# Designing a minibinder against ribosomal protein uL4

The target is large ribosomal subunit protein uL4 from Leptospira biflexa serovar Patoc: MKARKYNKEGVFVSEVELPAELFATGISLGAIYDAVKAENANNRQGTHSTKDRSEVRGGGIKPWAQKGTGRARQGSIRAPHFVGGGIIHGPKPRDYSSNLSRSVKKKAVLSILNKKAEENRIAIIEDVEPSSYSTKSIYNILKNMDIAEKGNVGFVVAGENQFLKKSTRNIENLKYVNSKRVVCRDILYNNNLVISESALKELQAQYSKKG

The starting design is a helical minibinder of 68 residues: SEIREELIEMVEEVREMEENGASEEEIEAAKKEVFIYAAKDLTLTEQYRLHERLEDNRYEAAIEFLRQ

Structure prediction before any mutation:
């Protein structure tokens, strides 16, 4: 699987082969869904409060059902299109919060990377290490890569450069992503994903399964 | 496309399930099936955009998105 590589000014250099440890692992859409769901739930903190939300709907338990129920059709006639008994891709439920989530999260991150690569949405860039603040220079990189106006961009980088981090902050469609702390939402939402060479190596090290 | 028409039908089925008082567990499973099926025609970003609408129970917005 190949991607376009650009220099630190965003000028095309060559095509490169993407590392198989990251980009030849297959795609699990179920893992993506489950991990994003878990990330969203953790963002709100509340596995324990989910029930309250349901209860607060004000539905209360009515015999509501009674209105439609004279006929009881709603609950008894025919299953919805999805066949009542049959939600099948329940891999084992996750009844402990972090360990399976971490494993599923890993599979999900790899699945997202593979899917984005299939869609030709991965670009590799030489490391960008500015020595001063310049939002314009970062925007010009994206413009030279012809992605500045083509949706959201995830910019995955390694290490810490405060000038880079601050230079990206004011670009509305650009998300700065630290390669050591990638979560699914950081890379799922982006139409294009730009990965620095150092970030690519760091991801390889993190996700190399020693099988 | 036929995949998008099928997705619209699936979204309408989720709406019906909610209106008919299906459990939250059943509705969530149906939304997950829409997300997975959408991969046949939508990019991953588009799948997520569709899913955001479903999470908020905005079924007409989801259908409009599929019609683009």
């Amino acid at each position: 699987m190949k991607a376009r590589k650009y220099n630190k000014e965003g000028v095309f250099v060559s095509e490169v082969e993407l590392p198989a440890e990251l980009f030849a692992t297959g795609i699990s859409l179920g893992a993506i869904y489950d991990a994003v769901k878990a990330e969203n739930a953790n963002n709100r903190q509340g596995t324990h409060s989910t029930k309250d939300r349901s209860e607060v709907r004000g539905g209360g338990i009515k015999p509501w059902a009674q209105k439609g129920t004279g006929r009881a059709r709603q609950g008894s006639i025919r299953a919805p299109h999805f066949v009542g008994g049959g939600i099948i891709h329940g891999p084992k439920p996750r009844d402990y919060s972090s360990n399976l989530s971490r494993s599923v999260k890993k599979k999900a991150v790899l699945s997202i990377l593979n899917k984005k690569a299939e869609e030709n949405r991965i670009a590799i860039i030489e490391d960008v290490e500015p020595s001063s603040y310049s939002t314009k220079s970062i925007y010009n990189i994206l413009k030279n890569m012809d992605i500045a106006e083509k949706g959201n961009v995830g910019f995955v980088v390694a290490g810490e450069n405060q000038f880079l981090k601050k230079s990206t902050r004011n670009i509305e469609n650009l998300k700065y992503v630290n390669s050591k702390r990638v979560v699914c939402r950081d890379i799922l939402y982006n139409n294009n994903l730009v990965i620095s060479e150092s970030a690519l190596k760091e991801l390889q090290a993190q996700y190399s399964k020693k099988g | 496309s036929e995949i998008r028409e099928e997705l619209i039908e699936m979204v309408e089925e989720v709406r019906e399930m909610e209106e008919n008082g299906a459990s939250e567990e059943e509705i969530e499973a149906a939304k997950k099936e829409v997300f997975i099926y959408a991969a046949k025609d939508l990019t991953l970003t588009e799948q997520y955009r569709l899913h955001e609408r479903l999470e908020d129970n905005r079924y007409e917005a989801a259908i409009e998105f599929l019609r683009q």

The site is mostly helical. Binder helix 2 lies against target L29, G30, I32 and Y33, with the charged target residues D34 and K37 alongside. Binder helix 3 meets a hydrophobic patch that includes target V36, I112, L188 and Y189, bordered by K115, K116 and E119.

All structures and outcomes here come from computation, not from binding measurements. Each trial edits the reference, meaning the best design so far, and is compared with it.

## Trial 1

The edits are K32→I and R49→Y. Binder K32, in helix 2, rests against target G30 and Y33 and forms a salt bridge with D34; binder R49 has no lasting contact.

The modelled interaction gets much weaker. The binder docks differently, with the isoleucine on target L29, I32 and Y33 and the tyrosine grazing target K51. The lost salt bridge may have helped orient helix 2.

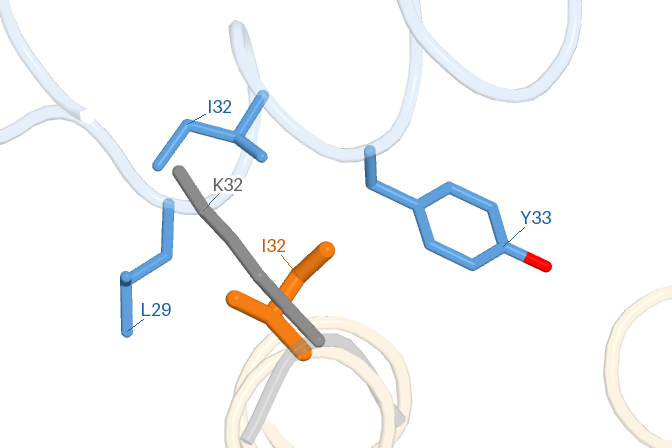
K32→I near target L29, I32 and Y33, with the old binder overlaid on the new pose (old side chain gray, new orange, target blue). Dashes in these pictures mark polar contacts in a single prediction; only those that persist from model to model count as bonds in the text.

## Trial 2

K32→E reverses the charge facing target D34, while F35→Y adds a hydroxyl to the helix 2 ring lying on target I32 and Y33.

The predicted effect is strongly negative. In a different pose, the glutamate hydrogen-bonds to target H89 and the G90 backbone, and the tyrosine only brushes H89. Repulsion from target D34 plausibly contributes.

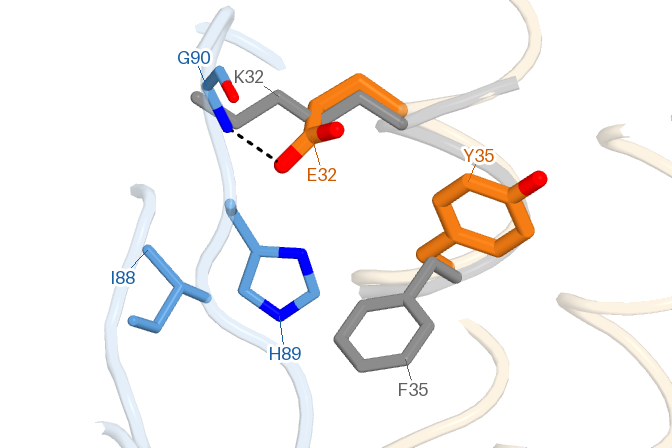
K32→E and F35→Y, overlaid near target I88, H89 and G90.

## Trial 3

This trial combines A29→Y, L44→I and H51→D. Binder A29 has no stable contact. In helix 3, L44 nestles among target I32, I112, K115 and L188, and binder H51 touches target Y33.

The design is about level by the score, so the reference stays. In a new pose, the tyrosine meets target L29, the isoleucine meets target Y189, and the aspartate bonds with target Y33 and K37. These gains may offset the leucine's lost packing.

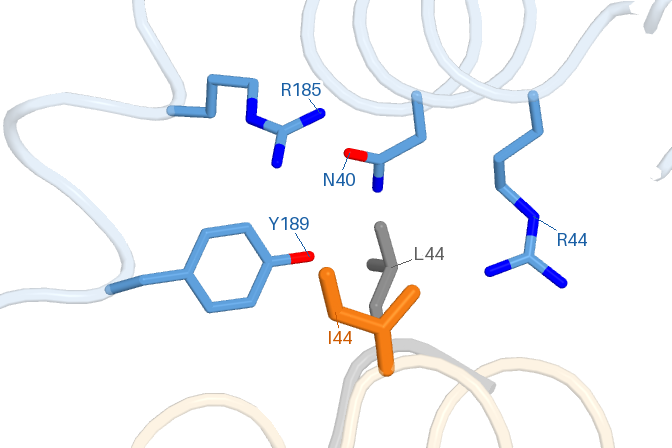
L44→I, overlaid near target N40, R44, R185 and Y189.

## Trial 4

A29→E alters a position without a target partner, and Y48→M replaces the helix 3 ring covering target V36, L188 and Y189.

The predicted effect is roughly neutral, and neither edit is kept. Although the pose shifts, methionine covers the same residues and the glutamate stays free. Hydrophobic bulk may be enough at position 48.

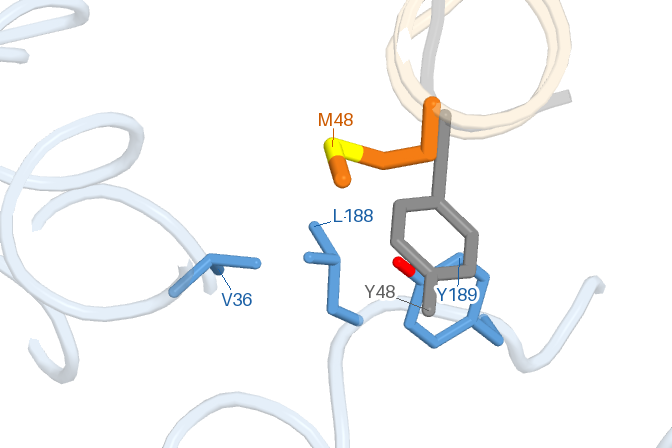
Y48→M against target V36, L188 and Y189.

## Trial 5

The edits are M10→A in helix 1 and T43→R in the loop before helix 3. Binder M10 has no regular target contact, and T43 just reaches target E119.

The variant is far inferior by the score. It has no reliable pose, so contacts cannot explain the loss.

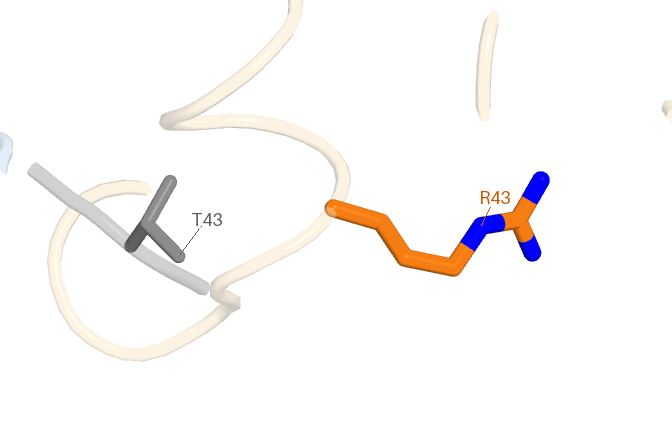
T43→R in overlay, with no target residue close enough to draw.

## Trial 6

K32→V removes the lysine paired with target D34, and Q47→V replaces a helix 3 glutamine that skims target L29 and K115.

The modelled interaction weakens sharply. The binder reorients, placing its V32 on target I32 and Y33 and its V47 on target Y189. Hydrophobic contact seems a poor substitute for the lysine's reach and charge, though either edit could be responsible.

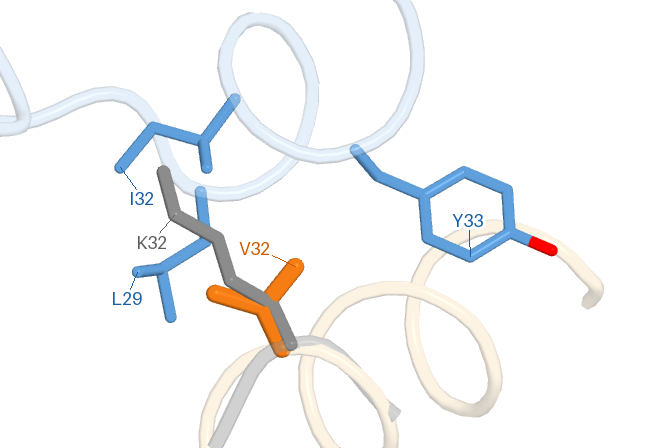
K32→V, overlaid near target L29, I32 and Y33.

## Trial 7

Helix 2 receives E28→Y and E33→T. Binder E28 hydrogen-bonds to target Y33 and forms a salt bridge with K37; binder E33 has no consistent partner.

The modelled interaction is about as strong as before, and the reference stands. The tyrosine lies against target Y33, K37, I88, K92 and P93 and hydrogen-bonds to D34, while the threonine meets target F82. Broader packing in the shifted pose may just repay the lost salt bridge.

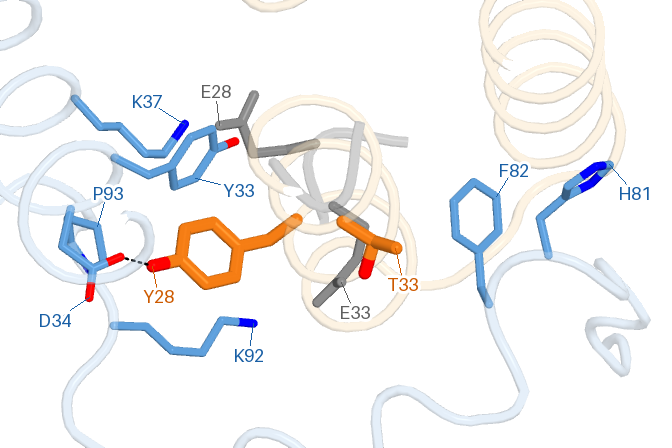
E28→Y and E33→T with target Y33, D34, K37 and F82.

## Trial 8

E52→P changes a helix 3 residue lightly touching target Y189, and I63→K changes a helix 4 residue outside the interface.

The predicted effect is negative. Neither new residue holds a contact, and the pose shifts to bring helix 1 against target R71 and R73. Proline lacks the backbone NH a helix uses and may distort helix 3.

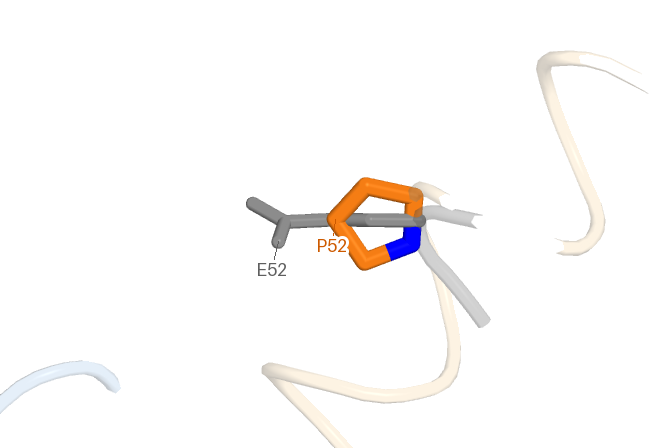
E52→P in overlay, with no target residue near enough to show.

## Trial 9

The edits are M17→W, F35→V and L44→H. Binder M17 is outside the interface, F35 covers target I32 and Y33, and binder L44 sits among target I32, I112, K115 and L188.

By the score, the result is far inferior. No dependable pose emerges. Shrinking one hydrophobic side chain while making another polar probably undermines the central packing.

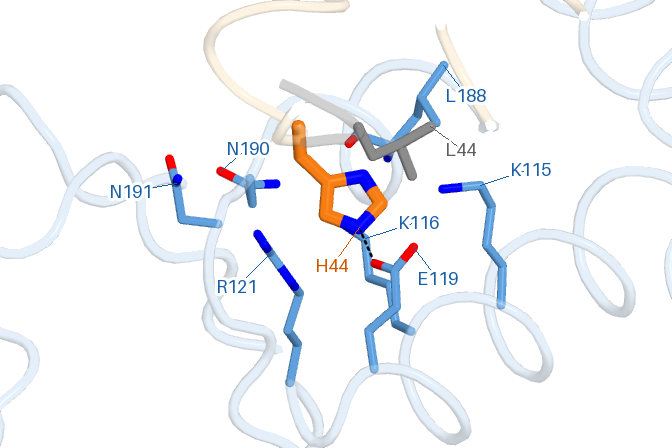
L44→H, overlaid near target K115, K116, E119 and L188.

## Trial 10

R15→M, at a helix 1 position without a target partner, accompanies K32→R and F35→Y. Binder K32 and F35 both touch target Y33, and the lysine pairs with target D34.

The modelled interaction becomes much weaker. Arginine keeps the salt bridge but leaves target G30, tyrosine trades target I32 for L29, and methionine grazes target V56. Helix 3 also loses contacts as the pose shifts, suggesting that shape matters here as well as charge.

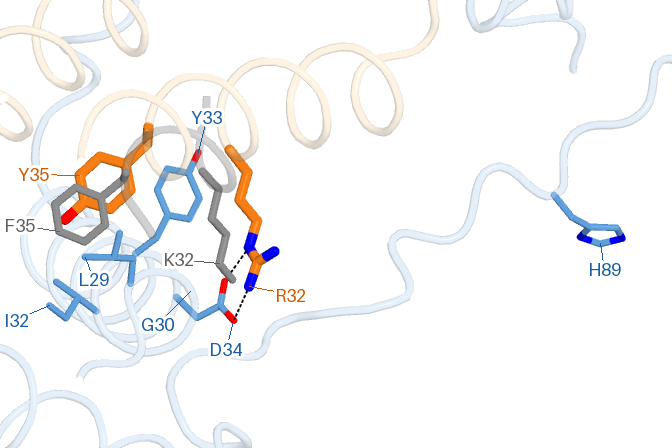
K32→R and F35→Y with target L29, G30, I32, Y33 and D34.

## Trial 11

This trial makes H51→Q and E55→Y in helix 3, and N57→G in the following loop. Binder H51 leans on target Y33, binder E55 barely reaches target K37, and binder N57 has no lasting contact.

The modelled interaction gets stronger, and all three edits enter the reference. With a shift in pose, the glutamine touches target Y33 and V36, and the tyrosine lies along target N40, A41 and R44. The glycine stays free. Extending the interface along this target helix is a likely benefit, though no edit is isolated.

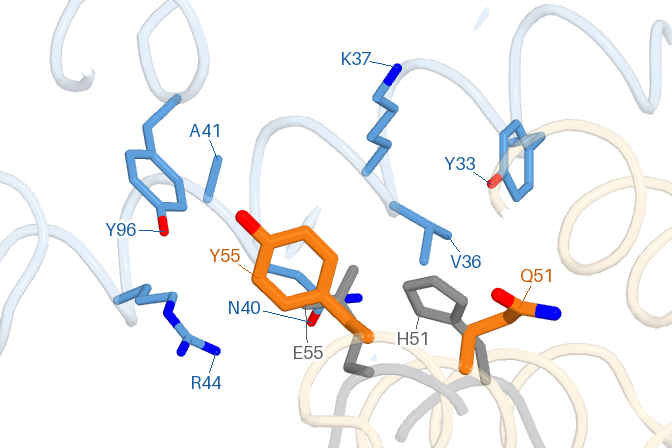
E55→Y and H51→Q with target Y33, V36, N40, A41 and R44.

## Trial 12

A22→E falls in a binder loop and D41→Y in helix 2. Neither old residue consistently touches the target.

The predicted effect is large and negative. The glutamate brushes target F82 and the new tyrosine finds no partner. The shifted binder gains contacts around the edited loop, but its T45 loses a hydrogen bond to target L188 and its Y55 leaves target N40, apparently a poor exchange.

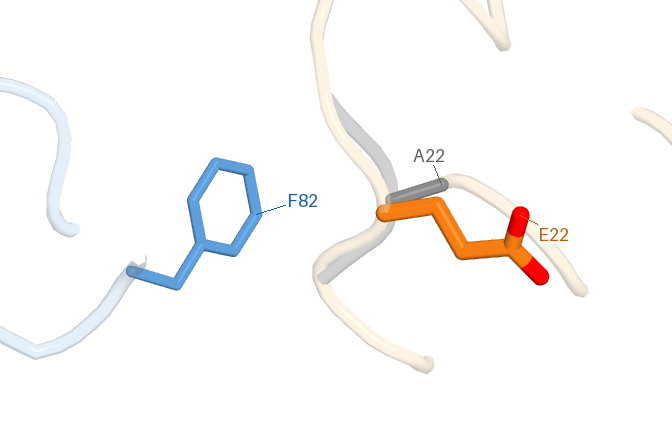
A22→E, overlaid near target F82.

## Trial 13

The edits are S23→Q, K32→L and T45→E. Binder S23 is a loop residue outside the interface, and K32 now rests on target Y33. Binder T45 hydrogen-bonds to target K116 and the backbones of L188 and N190.

This design is far inferior by the score and cannot be placed with confidence. Glutamate cannot donate hydrogen bonds as threonine does, which may compound the loss of the lysine.

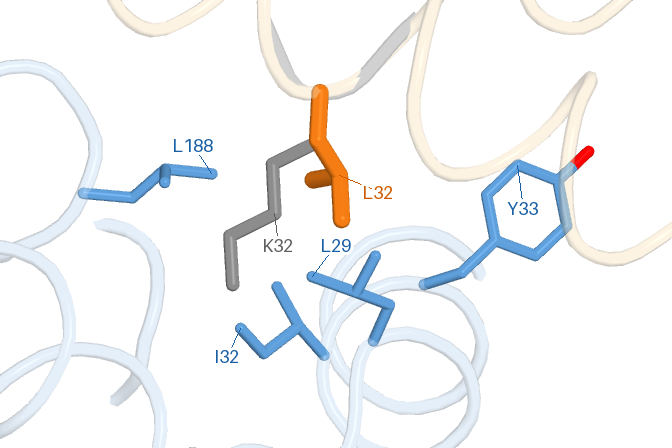
K32→L, overlaid near target L29, I32, Y33 and L188.

## Trial 14

R15→M in helix 1 is paired with A38→S in helix 2. Neither old side chain has a stable target contact.

The predicted effect is positive, and both edits are carried forward. The new residues also stay off the target, while the pose shifts and binder Y48 loses a hydrogen bond to target R185. The contacts do not explain the gain.

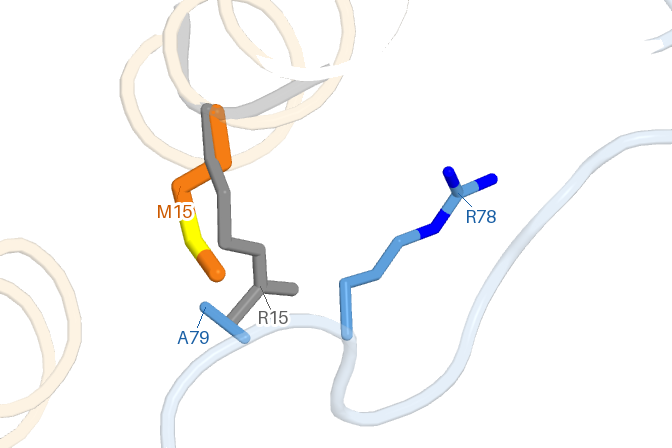
R15→M, overlaid near target R78 and A79.

## Trial 15

Y48→F removes the hydroxyl from a ring touching target V36, R185, L188 and Y189. Q51→H replaces a glutamine that touches target Y33 and V36 and hydrogen-bonds to the Y33 backbone.

The modelled interaction is greatly weakened. Phenylalanine exchanges target R185 for I32, and histidine keeps only the packing against target Y33. In the shifted pose, binder F35, T45 and Y55 also lose contacts. Since methionine is tolerated at 48 in trial 4, reduced coverage at 51 may matter more, but the edits are not separated.

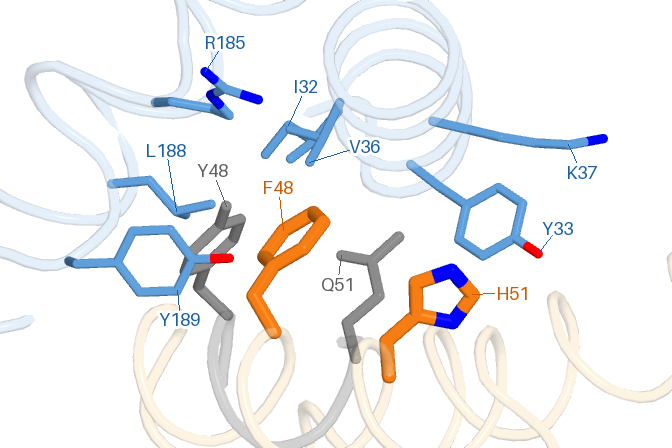
Y48→F and Q51→H with target I32, Y33, V36, R185, L188 and Y189.

## Trial 16

E18→H changes a helix 1 residue with no regular contact. F35→E replaces the ring now covering target L29, I32 and Y33.

The predicted effect is heavily negative, and the pose is uncertain. Burying a carboxylate against this hydrophobic patch is probably costly.

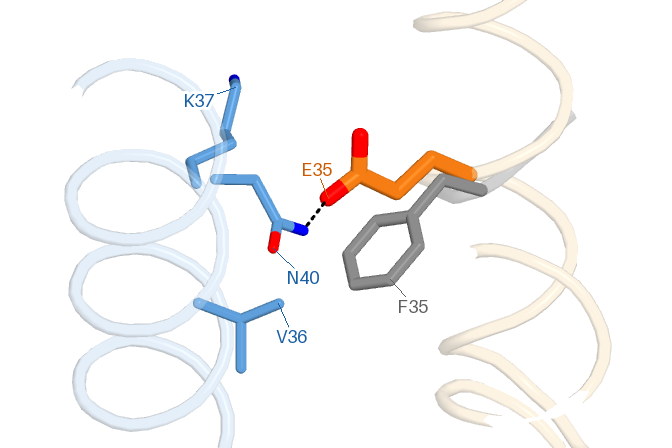
F35→E, overlaid near target V36, K37 and N40.

## Trial 17

K32→W replaces the lysine at target G30, Y33 and D34, and Y55→S shortens the side chain lying on target N40 and R44.

The variant proves much inferior by the score. Tryptophan reaches target Y33, H89, G90 and P91, and serine makes a backbone hydrogen bond with target H48. Binder E28, F35 and T45 lose contacts, perhaps because the bulky ring displaces helix 2 while helix 3 loses its hold.

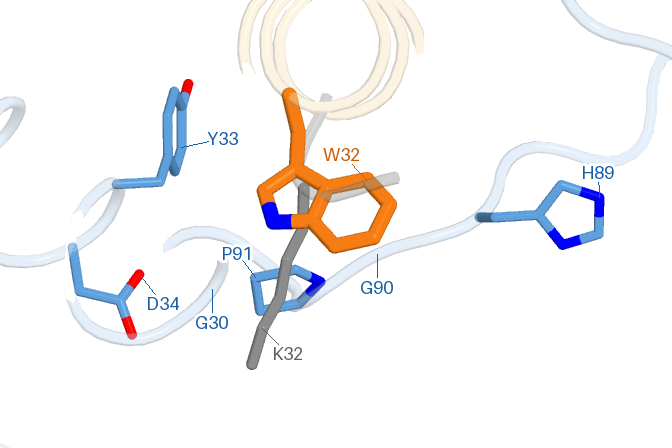
K32→W with target Y33, D34, H89, G90 and P91.

## Trial 18

The edits are Q51→F and Y55→D. Binder Q51 contacts target Y33 and V36, and binder Y55 rests on target N40 and R44.

The design is superior by the score and becomes the reference. As the pose adjusts, phenylalanine spans target Y33, V36, K37 and N40. Aspartate hydrogen-bonds to target N40 and forms both a salt bridge and a backbone hydrogen bond with target R44. Wider packing and complementary charge probably work together.

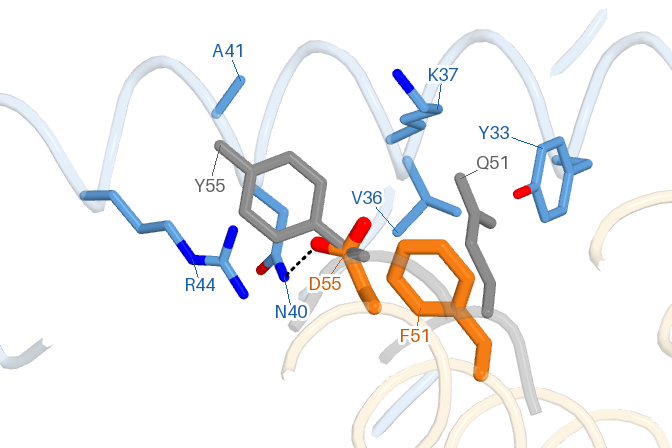
Q51→F and Y55→D with target Y33, V36, K37, N40 and R44.

## Trial 19

K32→M, F35→R and F51→L change residues surrounding target Y33. The lysine also pairs with target D34, and the rings cover target L29, I32, V36, K37 and N40 between them.

The modelled interaction gets far weaker. Methionine and leucine touch only target Y33, arginine finds no stable partner, and binder E28 and I36 lose contacts as the pose moves. Losing both rings and the salt bridge likely loosens the fit around this helix.

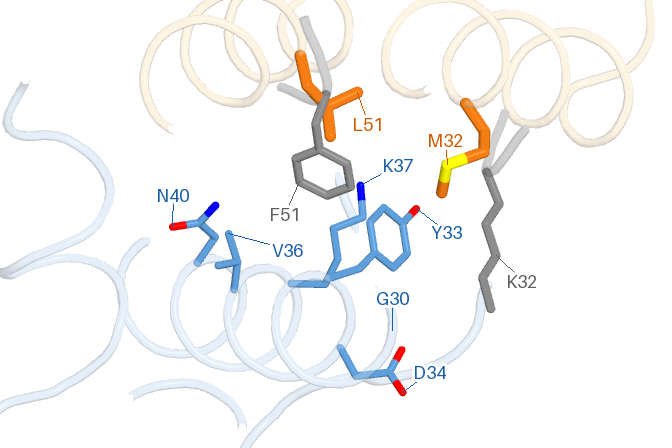
F51→L and K32→M with target Y33, D34, V36, K37 and N40.

## The resulting design

The overall best is the reference from trial 18: SEIREELIEMVEEVMEMEENGASEEEIEAAKKEVFIYSAKDLTLTEQYRLFERLDDGRYEAAIEFLRQ

Relative to the start, it carries R15→M, A38→S, H51→F, E55→D and N57→G. It is far superior by the score, and its interface is predicted with confidence.

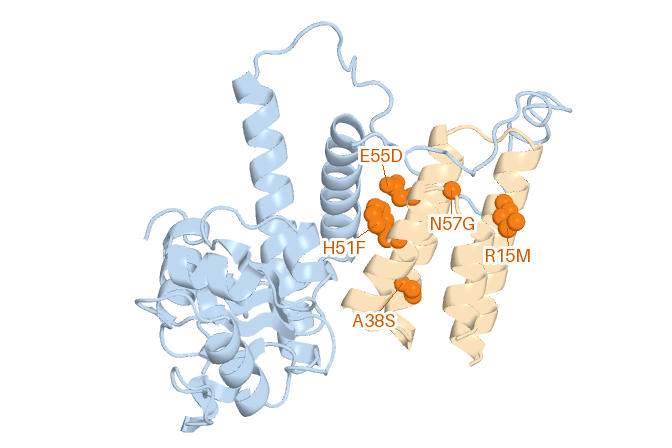
The final complex, with the target pale blue, the binder pale orange and side chains that differ from the start as orange spheres.

## What this target wants

The predictions favor a binder that surrounds target Y33. On helix 2, that means a hydrogen-bonding glutamate at 28, lysine at 32 opposite target D34, and hydrophobic F35 and I36 against target L29. Every variant altering binder K32 or F35 is far inferior by the score, although neither is ever edited alone.

On helix 3, they favor hydrophobic side chains at 44 and 48 near target L188, and threonine at 45 to hydrogen-bond with target K116 and the backbone of L188 and N190. Further along, the favored combination is phenylalanine at 51 and aspartate at 55, which joins binder D56 in pairing with target R44.

Binder positions 28, 44 and 48 show some tolerance. The predictions argue against charged or small residues at 35, replacing the lysine at 32, and proline within helix 3. New contacts elsewhere on the target are not expected to compensate for loosening this central site.